# Nanobody swaps against a DUF5615 domain-containing protein

The target was a DUF5615 domain-containing protein from the Terrabacteria group: MNFLADENLDKLVDRLRQDGHFVWYVAEMERGISDDVVLDLANQEGALLLTSDKDFGELVFRLRRIASGVVLLVMRSRKI

The starting binder was this nanobody, numbered sequentially along its chain: EVQLVESGGGLVQAGGSLRLSCVASGIAFSMQPLAWYRQPPGNERDWVATIHGDRTEYADSVKGRFTVSRDNAKNTLYLQMNSLEPEDTATYYCWDYRNRIWGQGTLVTVSS

Here is the predicted structure of the unmutated complex.
């Protein structure tokens, strides 16, 4: 399975690479890369998009902008 | 039959350089993603570098010292290793993500 990981997923990316999976990680790319470029790359690579940005994940899923799918990683704040 | 064969390993002093090669046979070595991994003695394999098309990525521990490259005409993946350190001692493997094939490995030993 090919993966494209959105930002702030360092630990997950390290684990996926250690298991031999192909992962492109947005944090390692040029700063300011647009959401459209990220989506185009994911579709070009047949990659599953990994993101913790709920609004981004739901939007791309609803608009069918991603061919291979999206995994929304739920981030919870238990304080304040 | 798909095979990957690494070569170029050996004994080198700290601060030295080596270039590893991985030759593929039985596959079209076109634009598919490829990687180098390494297994230090007594440890699990660690990711080192990936190349896909024109994009390359490196583990933090090797950035600025190692360079991955590919010669599609020769069906060969390279790893240029500079400024070697004793912690770089490992068996180095090439990895074909698409076919899920490892090479047999080439040993690099870096002495102090």
């Amino acid at each position: 399975m090919n993966f494209l990981a959105d930002e702030n997923l360092d630990k997950l990316v390290d684990r996926l690479r250690q298991d031999g999976h192909f992962v492109w990680y947005v944090a390692e790319m040029e700063r300011g890369i647009s959401d459209d470029v990220v989506l185009d790359l994911a579709n070009q690579e047949g990659a599953l998009l990994l993101t913790s940005d709920k609004d981004f994940g739901e939007l791309v899923f609803r608009l069918r902008r991603i061919a291979s799918g999206v995994v929304l990683l739920v981030m919870r704040s238990r304080k304040i | 039959e798909v095979q990957l064969v690494e070569s170029g390993g050996g004994l080198v002093q700290a601060g030295g350089s080596l270039r590893l090669s991985c030759v593929a046979s039985g596959i079209a070595f076109s634009m598919q993603p490829l990687a180098w991994y390494r297994q230090p003695p007594g440890n699990e394999r660690d990711w080192v570098a990936t190349i896909h098309g024109d994009r390359t990525e490196y583990a933090d521990s090797v950035k600025g010292r190692f360079t991955v490259s590919r010669d599609n005409a020769k069906n060969t993946l390279y790893l240029q290793m500079n400024s070697l350190e004793p912690e770089d001692t490992a068996t180095y493997y090439c990895w074909d993500y698409r076919n899920r094939i490892w090479g047999q490995g080439t040993l690099v030993t870096v002495s102090s």

All structures and outcomes were computed rather than measured, with each effect drawn from a comparison of predicted interfaces.

## P33F, E57Y and Y97L

With P33F, E57Y and Y97L, the binder's predicted hold on the target loosened. In the starting binder, Pro33 of CDR1 lay against target Phe22, Glu57 of CDR2 against target Trp24 and Glu28, and Tyr97 of CDR3 across target Gly20, His21 and Phe22. The variant could not be placed reliably, and no single swap could be blamed. The starting binder remained the parent sequence, the best design so far.

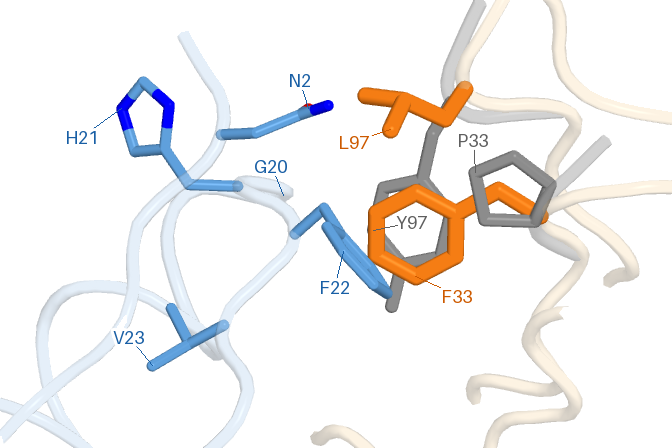
Y97L and P33F overlaid on the parent's pose near target Gly20, His21 and Phe22, with old side chains gray, new ones orange and target residues blue. Dashes in these pictures mark polar contacts in a single prediction; a bond that most other predictions lack is treated as absent in the text.

## Y97N

Predicted binding after Y97N was weaker. Asparagine is much smaller than the tyrosine that had covered the target loop from Gly20 to Phe22, and the variant's position on the target became uncertain. That loop probably needed a broad ring to rest against.

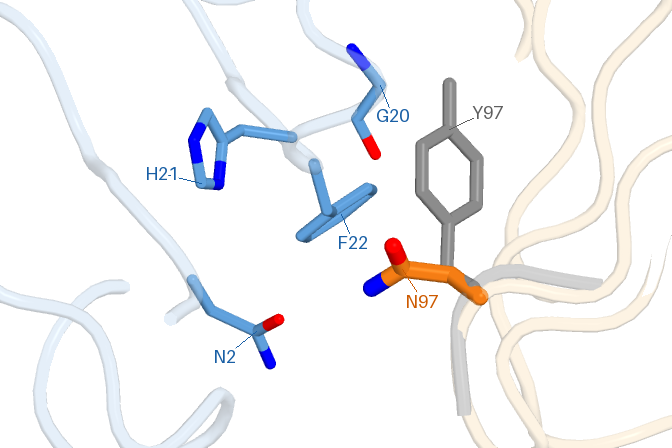
Y97N overlaid on the parent's pose, with target Asn2, Gly20, His21 and Phe22.

## H52F, R55H and Y97W

For the variant carrying H52F, R55H and Y97W, modelled binding was weaker than that of the parent sequence. In CDR2, His52 had touched target Phe22 and Trp24 and hydrogen-bonded to target Glu45, while Arg55 had leaned on target Trp24. Phenylalanine cannot make that hydrogen bond, but with Tyr97 also replaced and no dependable complex to inspect, the cause stayed open.

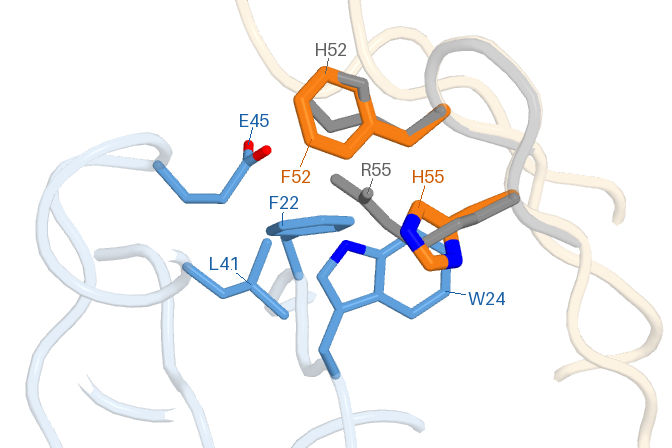
H52F and R55H overlaid on the parent's pose, with target Phe22, Trp24, Leu41 and Glu45.

## Y58F

The Y58F variant was predicted to bind the target better. The swap removed a hydroxyl group from a CDR2 residue that made no lasting contact with the target as either tyrosine or phenylalanine, so the contacts did not explain the gain. Y58F was carried forward into the parent sequence.

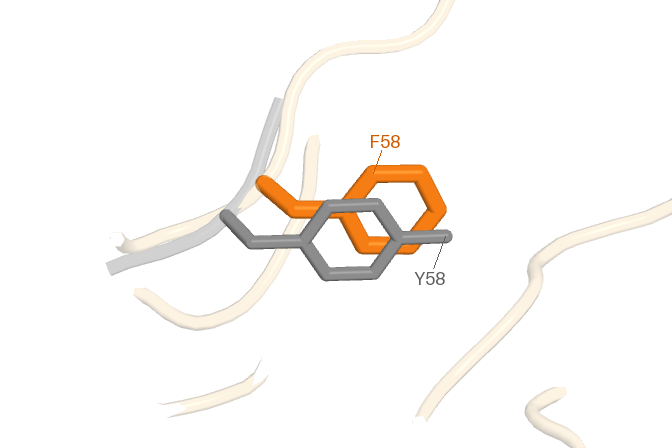
Y58F, with no target residue near enough to be drawn.

## H52I

With H52I, computed binding deteriorated sharply relative to the new parent sequence. Binder His52 had sat against target Phe22, Trp24 and Glu45, with a hydrogen bond to the glutamate. Isoleucine offers neither a flat ring for the aromatic neighbours nor a polar group for the acid, which may be why no convincing complex emerged.

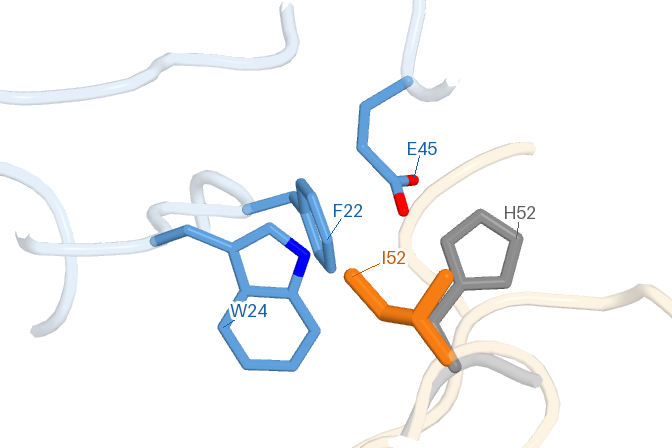
H52I overlaid on the parent's pose, with target Phe22, Trp24 and Glu45.

## Y97W

With Y97W alone, the binder's predicted hold loosened greatly. Tryptophan kept an aromatic face where Tyr97 had met target Gly20, His21 and Phe22, yet the variant had no well-defined placement. Aromatic character was apparently not enough, and the larger double ring may have fitted the loop poorly.

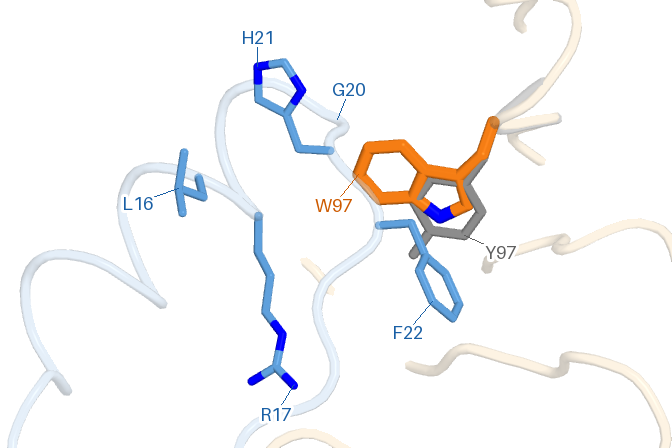
Y97W overlaid on the parent's pose, with target Leu16, Arg17, Gly20, His21 and Phe22.

## Y97D

Modelled binding after Y97D was far weaker, and the new contacts could not be established. Aspartate replaced the ring over target Gly20, His21 and Phe22 with a short, charged side chain. It probably lost much of the packing, and a carboxylate is also costly to bury without a partner.

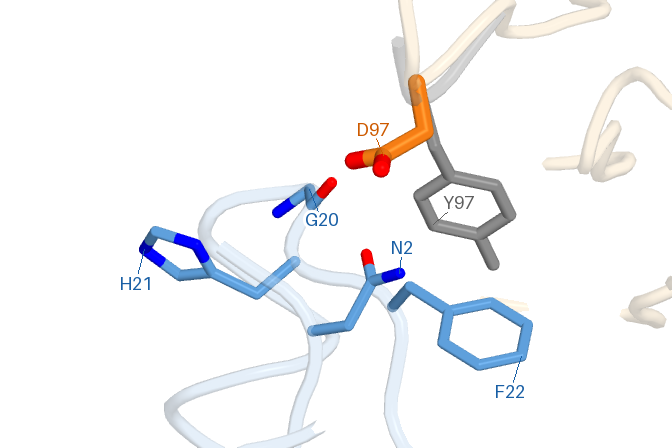
Y97D overlaid on the parent's pose, with target Asn2, Gly20, His21 and Phe22.

## T56A, Y97F and R100Q

For the variant combining T56A, Y97F and R100Q, predicted binding was far weaker than that of the parent sequence. Binder Thr56 had only grazed target Trp24, Tyr97 had covered the loop around target His21, and Arg100 of CDR3 had hydrogen-bonded to the backbone of target Asp19. No trustworthy arrangement was found, and the combination could not show whether the tyrosine hydroxyl mattered.

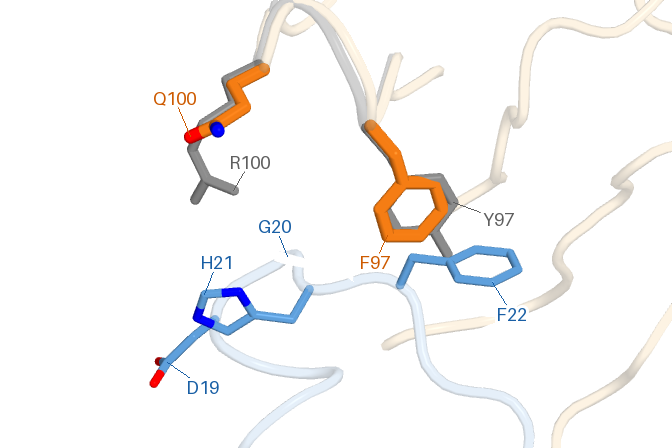
Y97F and R100Q overlaid on the parent's pose, with target Asp19, Gly20, His21 and Phe22.

## R100Q

The R100Q variant was expected to bind much worse, and its placement was uncertain. Glutamine can donate hydrogen bonds, but it is neutral and shorter than arginine, so it may have failed to reach the backbone of target Asp19. This swap was enough to cause a large loss by itself, leaving the effects of T56A and Y97F unknown.

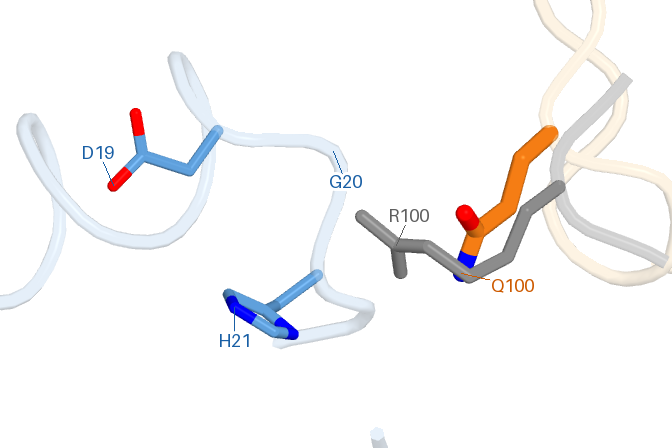
R100Q, with target Asp19, Gly20 and His21.

## H52Y, R55F and E57A

With H52Y, R55F and E57A, computed binding deteriorated steeply relative to the parent sequence. All three original CDR2 residues had touched target Trp24. His52 had also hydrogen-bonded to target Glu45, Arg55 had reached target Met29, and Glu57 had lain near target Glu28. The variant gave no reliable complex, and the loss could not be divided among the swaps.

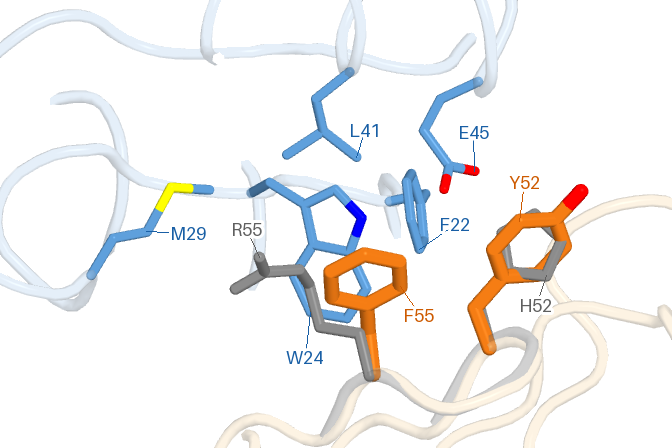
H52Y and R55F overlaid on the parent's pose, with target Phe22, Trp24, Met29 and Glu45.

## H52R

With H52R, the binder's modelled hold loosened. Arginine could in principle have paired with target Glu45, but no clear binding position emerged. As with isoleucine, the result suggested that the compact histidine ring was hard to replace, since it could lie against target Phe22 and Trp24 while hydrogen-bonding to the acid.

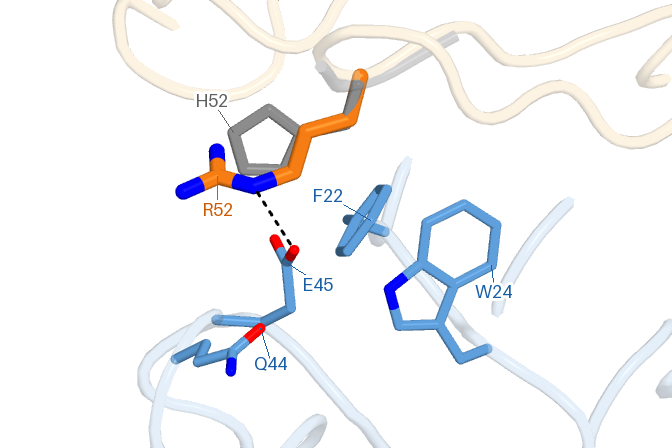
H52R, with target Phe22, Trp24, Gln44 and Glu45.

## E57Q

Predicted binding after E57Q was about the same. Binder Glu57 had rested on target Trp24 and Glu28, bringing two negative charges together. Gln57 removed that pairing and hydrogen-bonded to the backbone of target Val23 in place of the old contacts. Elsewhere, binder Pro33 lost touch with target Phe22, and binder Thr50 with target Trp24. The gains and losses may have cancelled, and the swap was not kept.

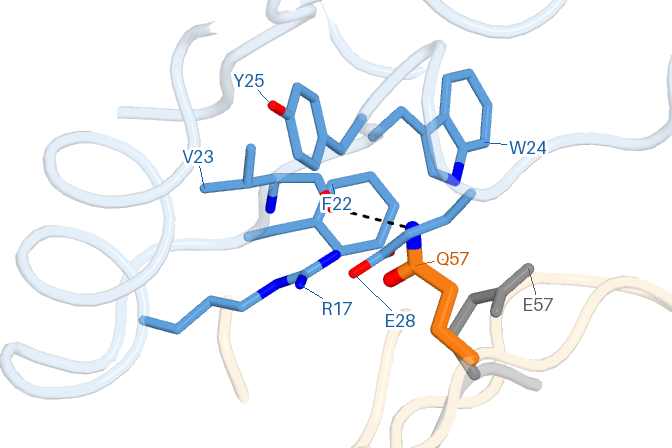
E57Q, with target Phe22, Val23, Trp24 and Glu28.

## E57A

For the E57A variant, predicted binding was far stronger than that of the parent sequence. Ala57 still touched target Trp24 but placed no charge near target Glu28, and binder Arg55 gained a contact with target Leu41. Glutamine had also removed the charge, so alanine's advantage probably lay in doing so while preserving the packing.

E57A joined Y58F in the parent sequence. In hindsight, the earlier loss in combination pointed to H52Y, R55F or both.

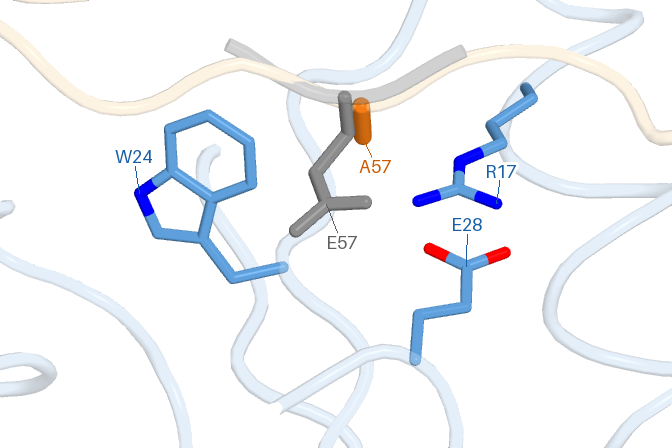
E57A, with target Arg17, Trp24 and Glu28.

## Q32A, P33R and G53M

The variant with Q32A, P33R and G53M was predicted to bind better. Pro33 had touched only target Phe22. Arg33 kept that contact, reached target Asn2, and formed both a salt bridge with target Glu45 and a hydrogen bond to its backbone. Compared with the immediate parent, binder Arg100 also gained hydrogen bonds to the backbones of target Asp19 and Gly20.

Binder positions 32 and 53 made no consistent target contact before or after. The new contacts at position 33 offered a plausible explanation, but no variant isolated any of these swaps. All three were carried forward.

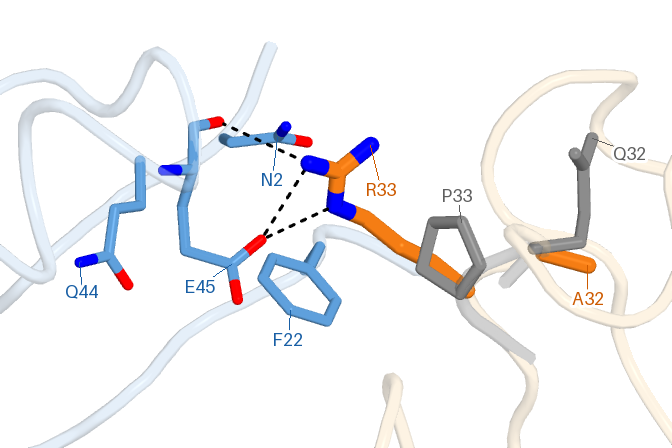
P33R and Q32A, with target Asn2, Phe22, Gln44 and Glu45.

## Y97R

With Y97R, modelled binding deteriorated severely relative to the updated parent sequence, and the binder could no longer be positioned with confidence. Arginine has ample length, but its flexible, charged side chain was probably a poor substitute for a rigid ring across target Gly20, His21 and Phe22.

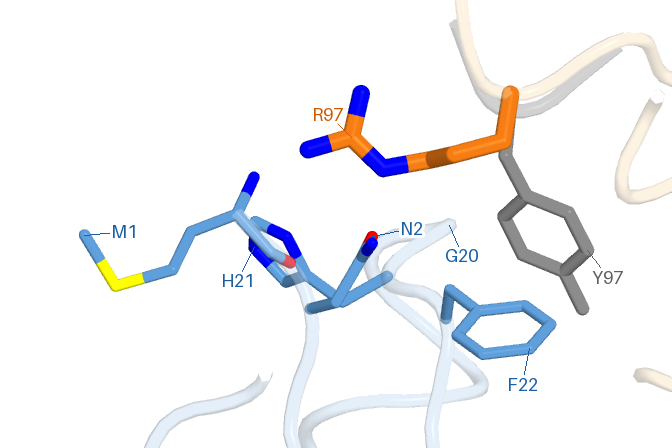
Y97R overlaid on the parent's pose, with target Asn2, Gly20, His21 and Phe22.

## Y97N in the Arg33 background

With Y97N in this background, the binder's predicted hold loosened greatly. This time the contacts could be read: Asn97 still touched target Phe22 and hydrogen-bonded to target Asn2, but no longer covered target Gly20 or His21. Binder Arg100 also lost its hydrogen bond to the backbone of target Gly20.

Binder Arg55 gained a hydrogen bond to target Gln44 and a salt bridge with target Glu45. These extra polar contacts apparently could not make up for uncovering the loop.

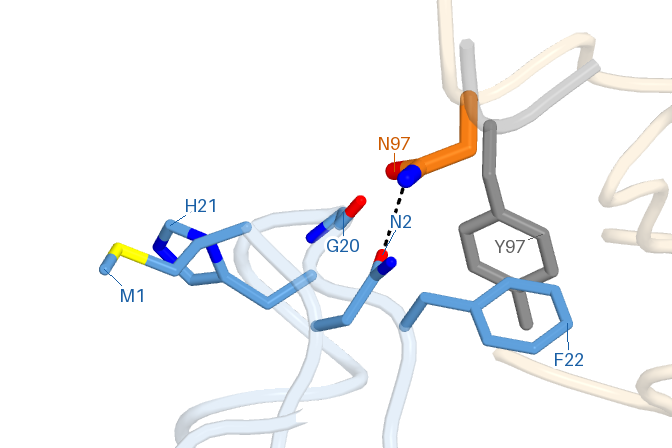
Y97N, with target Met1, Asn2, Gly20, His21 and Phe22.

## R33K, R55Y and R100Q

Computed binding after R33K, R55Y and R100Q was far weaker, with no dependable placement. The swaps removed three binder arginines: Arg33 at target Asn2, Phe22 and Glu45, Arg55 at target Trp24 and Leu41, and Arg100 at the backbones of target Asp19 and Gly20. R100Q had already been very damaging alone, so the result said little about the other two swaps. None was kept.

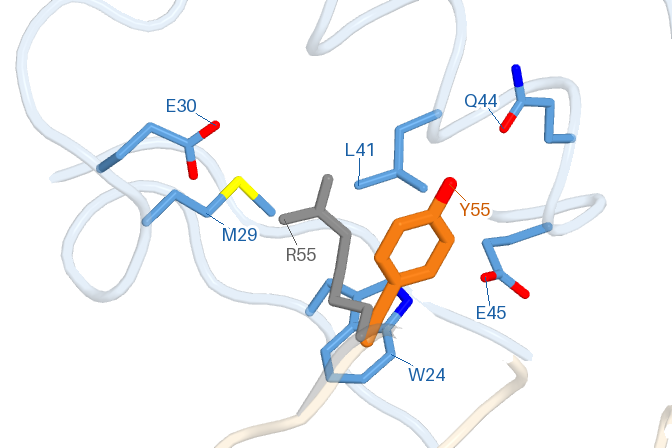
R55Y overlaid on the parent's pose, with target Trp24, Met29, Leu41 and Glu45.

## Q32A, P33R, G53M, E57A and Y58F together

The best design overall carried these five swaps: EVQLVESGGGLVQAGGSLRLSCVASGIAFSMARLAWYRQPPGNERDWVATIHMDRTAFADSVKGRFTVSRDNAKNTLYLQMNSLEPEDTATYYCWDYRNRIWGQGTLVTVSS

Its interface was modelled with confidence, and its predicted binding was far stronger than that of the starting nanobody.

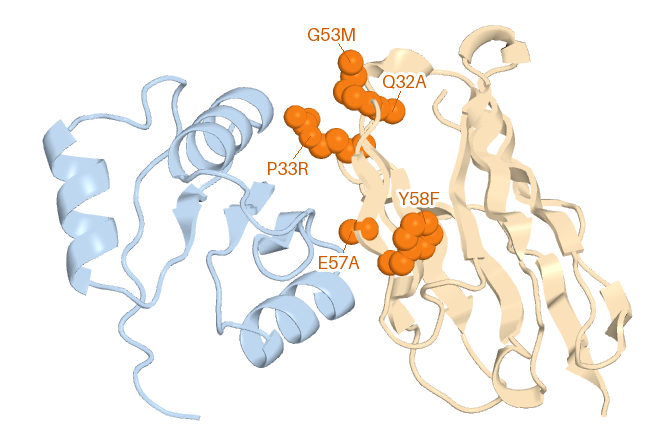
The whole final complex, with the target pale blue, the binder pale orange and the side chains that differ from the start as orange spheres.

## What the predictions favored

The predictions favored close coverage of the target loop from Gly20 to Phe22. Binder Tyr97 lay across it, while Trp95 hydrogen-bonded to the backbone of target Gly20 and the long Arg100 to those of target Asp19 and Gly20. In the binder's framework, Tyr37 and Trp47 met target Arg17, and Arg45 met target Gln18. These framework residues and Trp95 were never varied.

Around target Glu45, the favored pair was a compact, polar histidine at binder position 52 and a long, positive arginine at 33, both also touching target Phe22. Target Trp24 was met by binder Thr50, Arg55 and a small, neutral alanine at 57. Binder Phe58 helped for reasons the contacts did not reveal.

The predictions argued against an acid at binder position 57 beside target Glu28, isoleucine or arginine at 52, and glutamine at 100. They also disfavored trading Tyr97 for a small polar, charged or bulkier side chain, even when the trade brought new hydrogen bonds.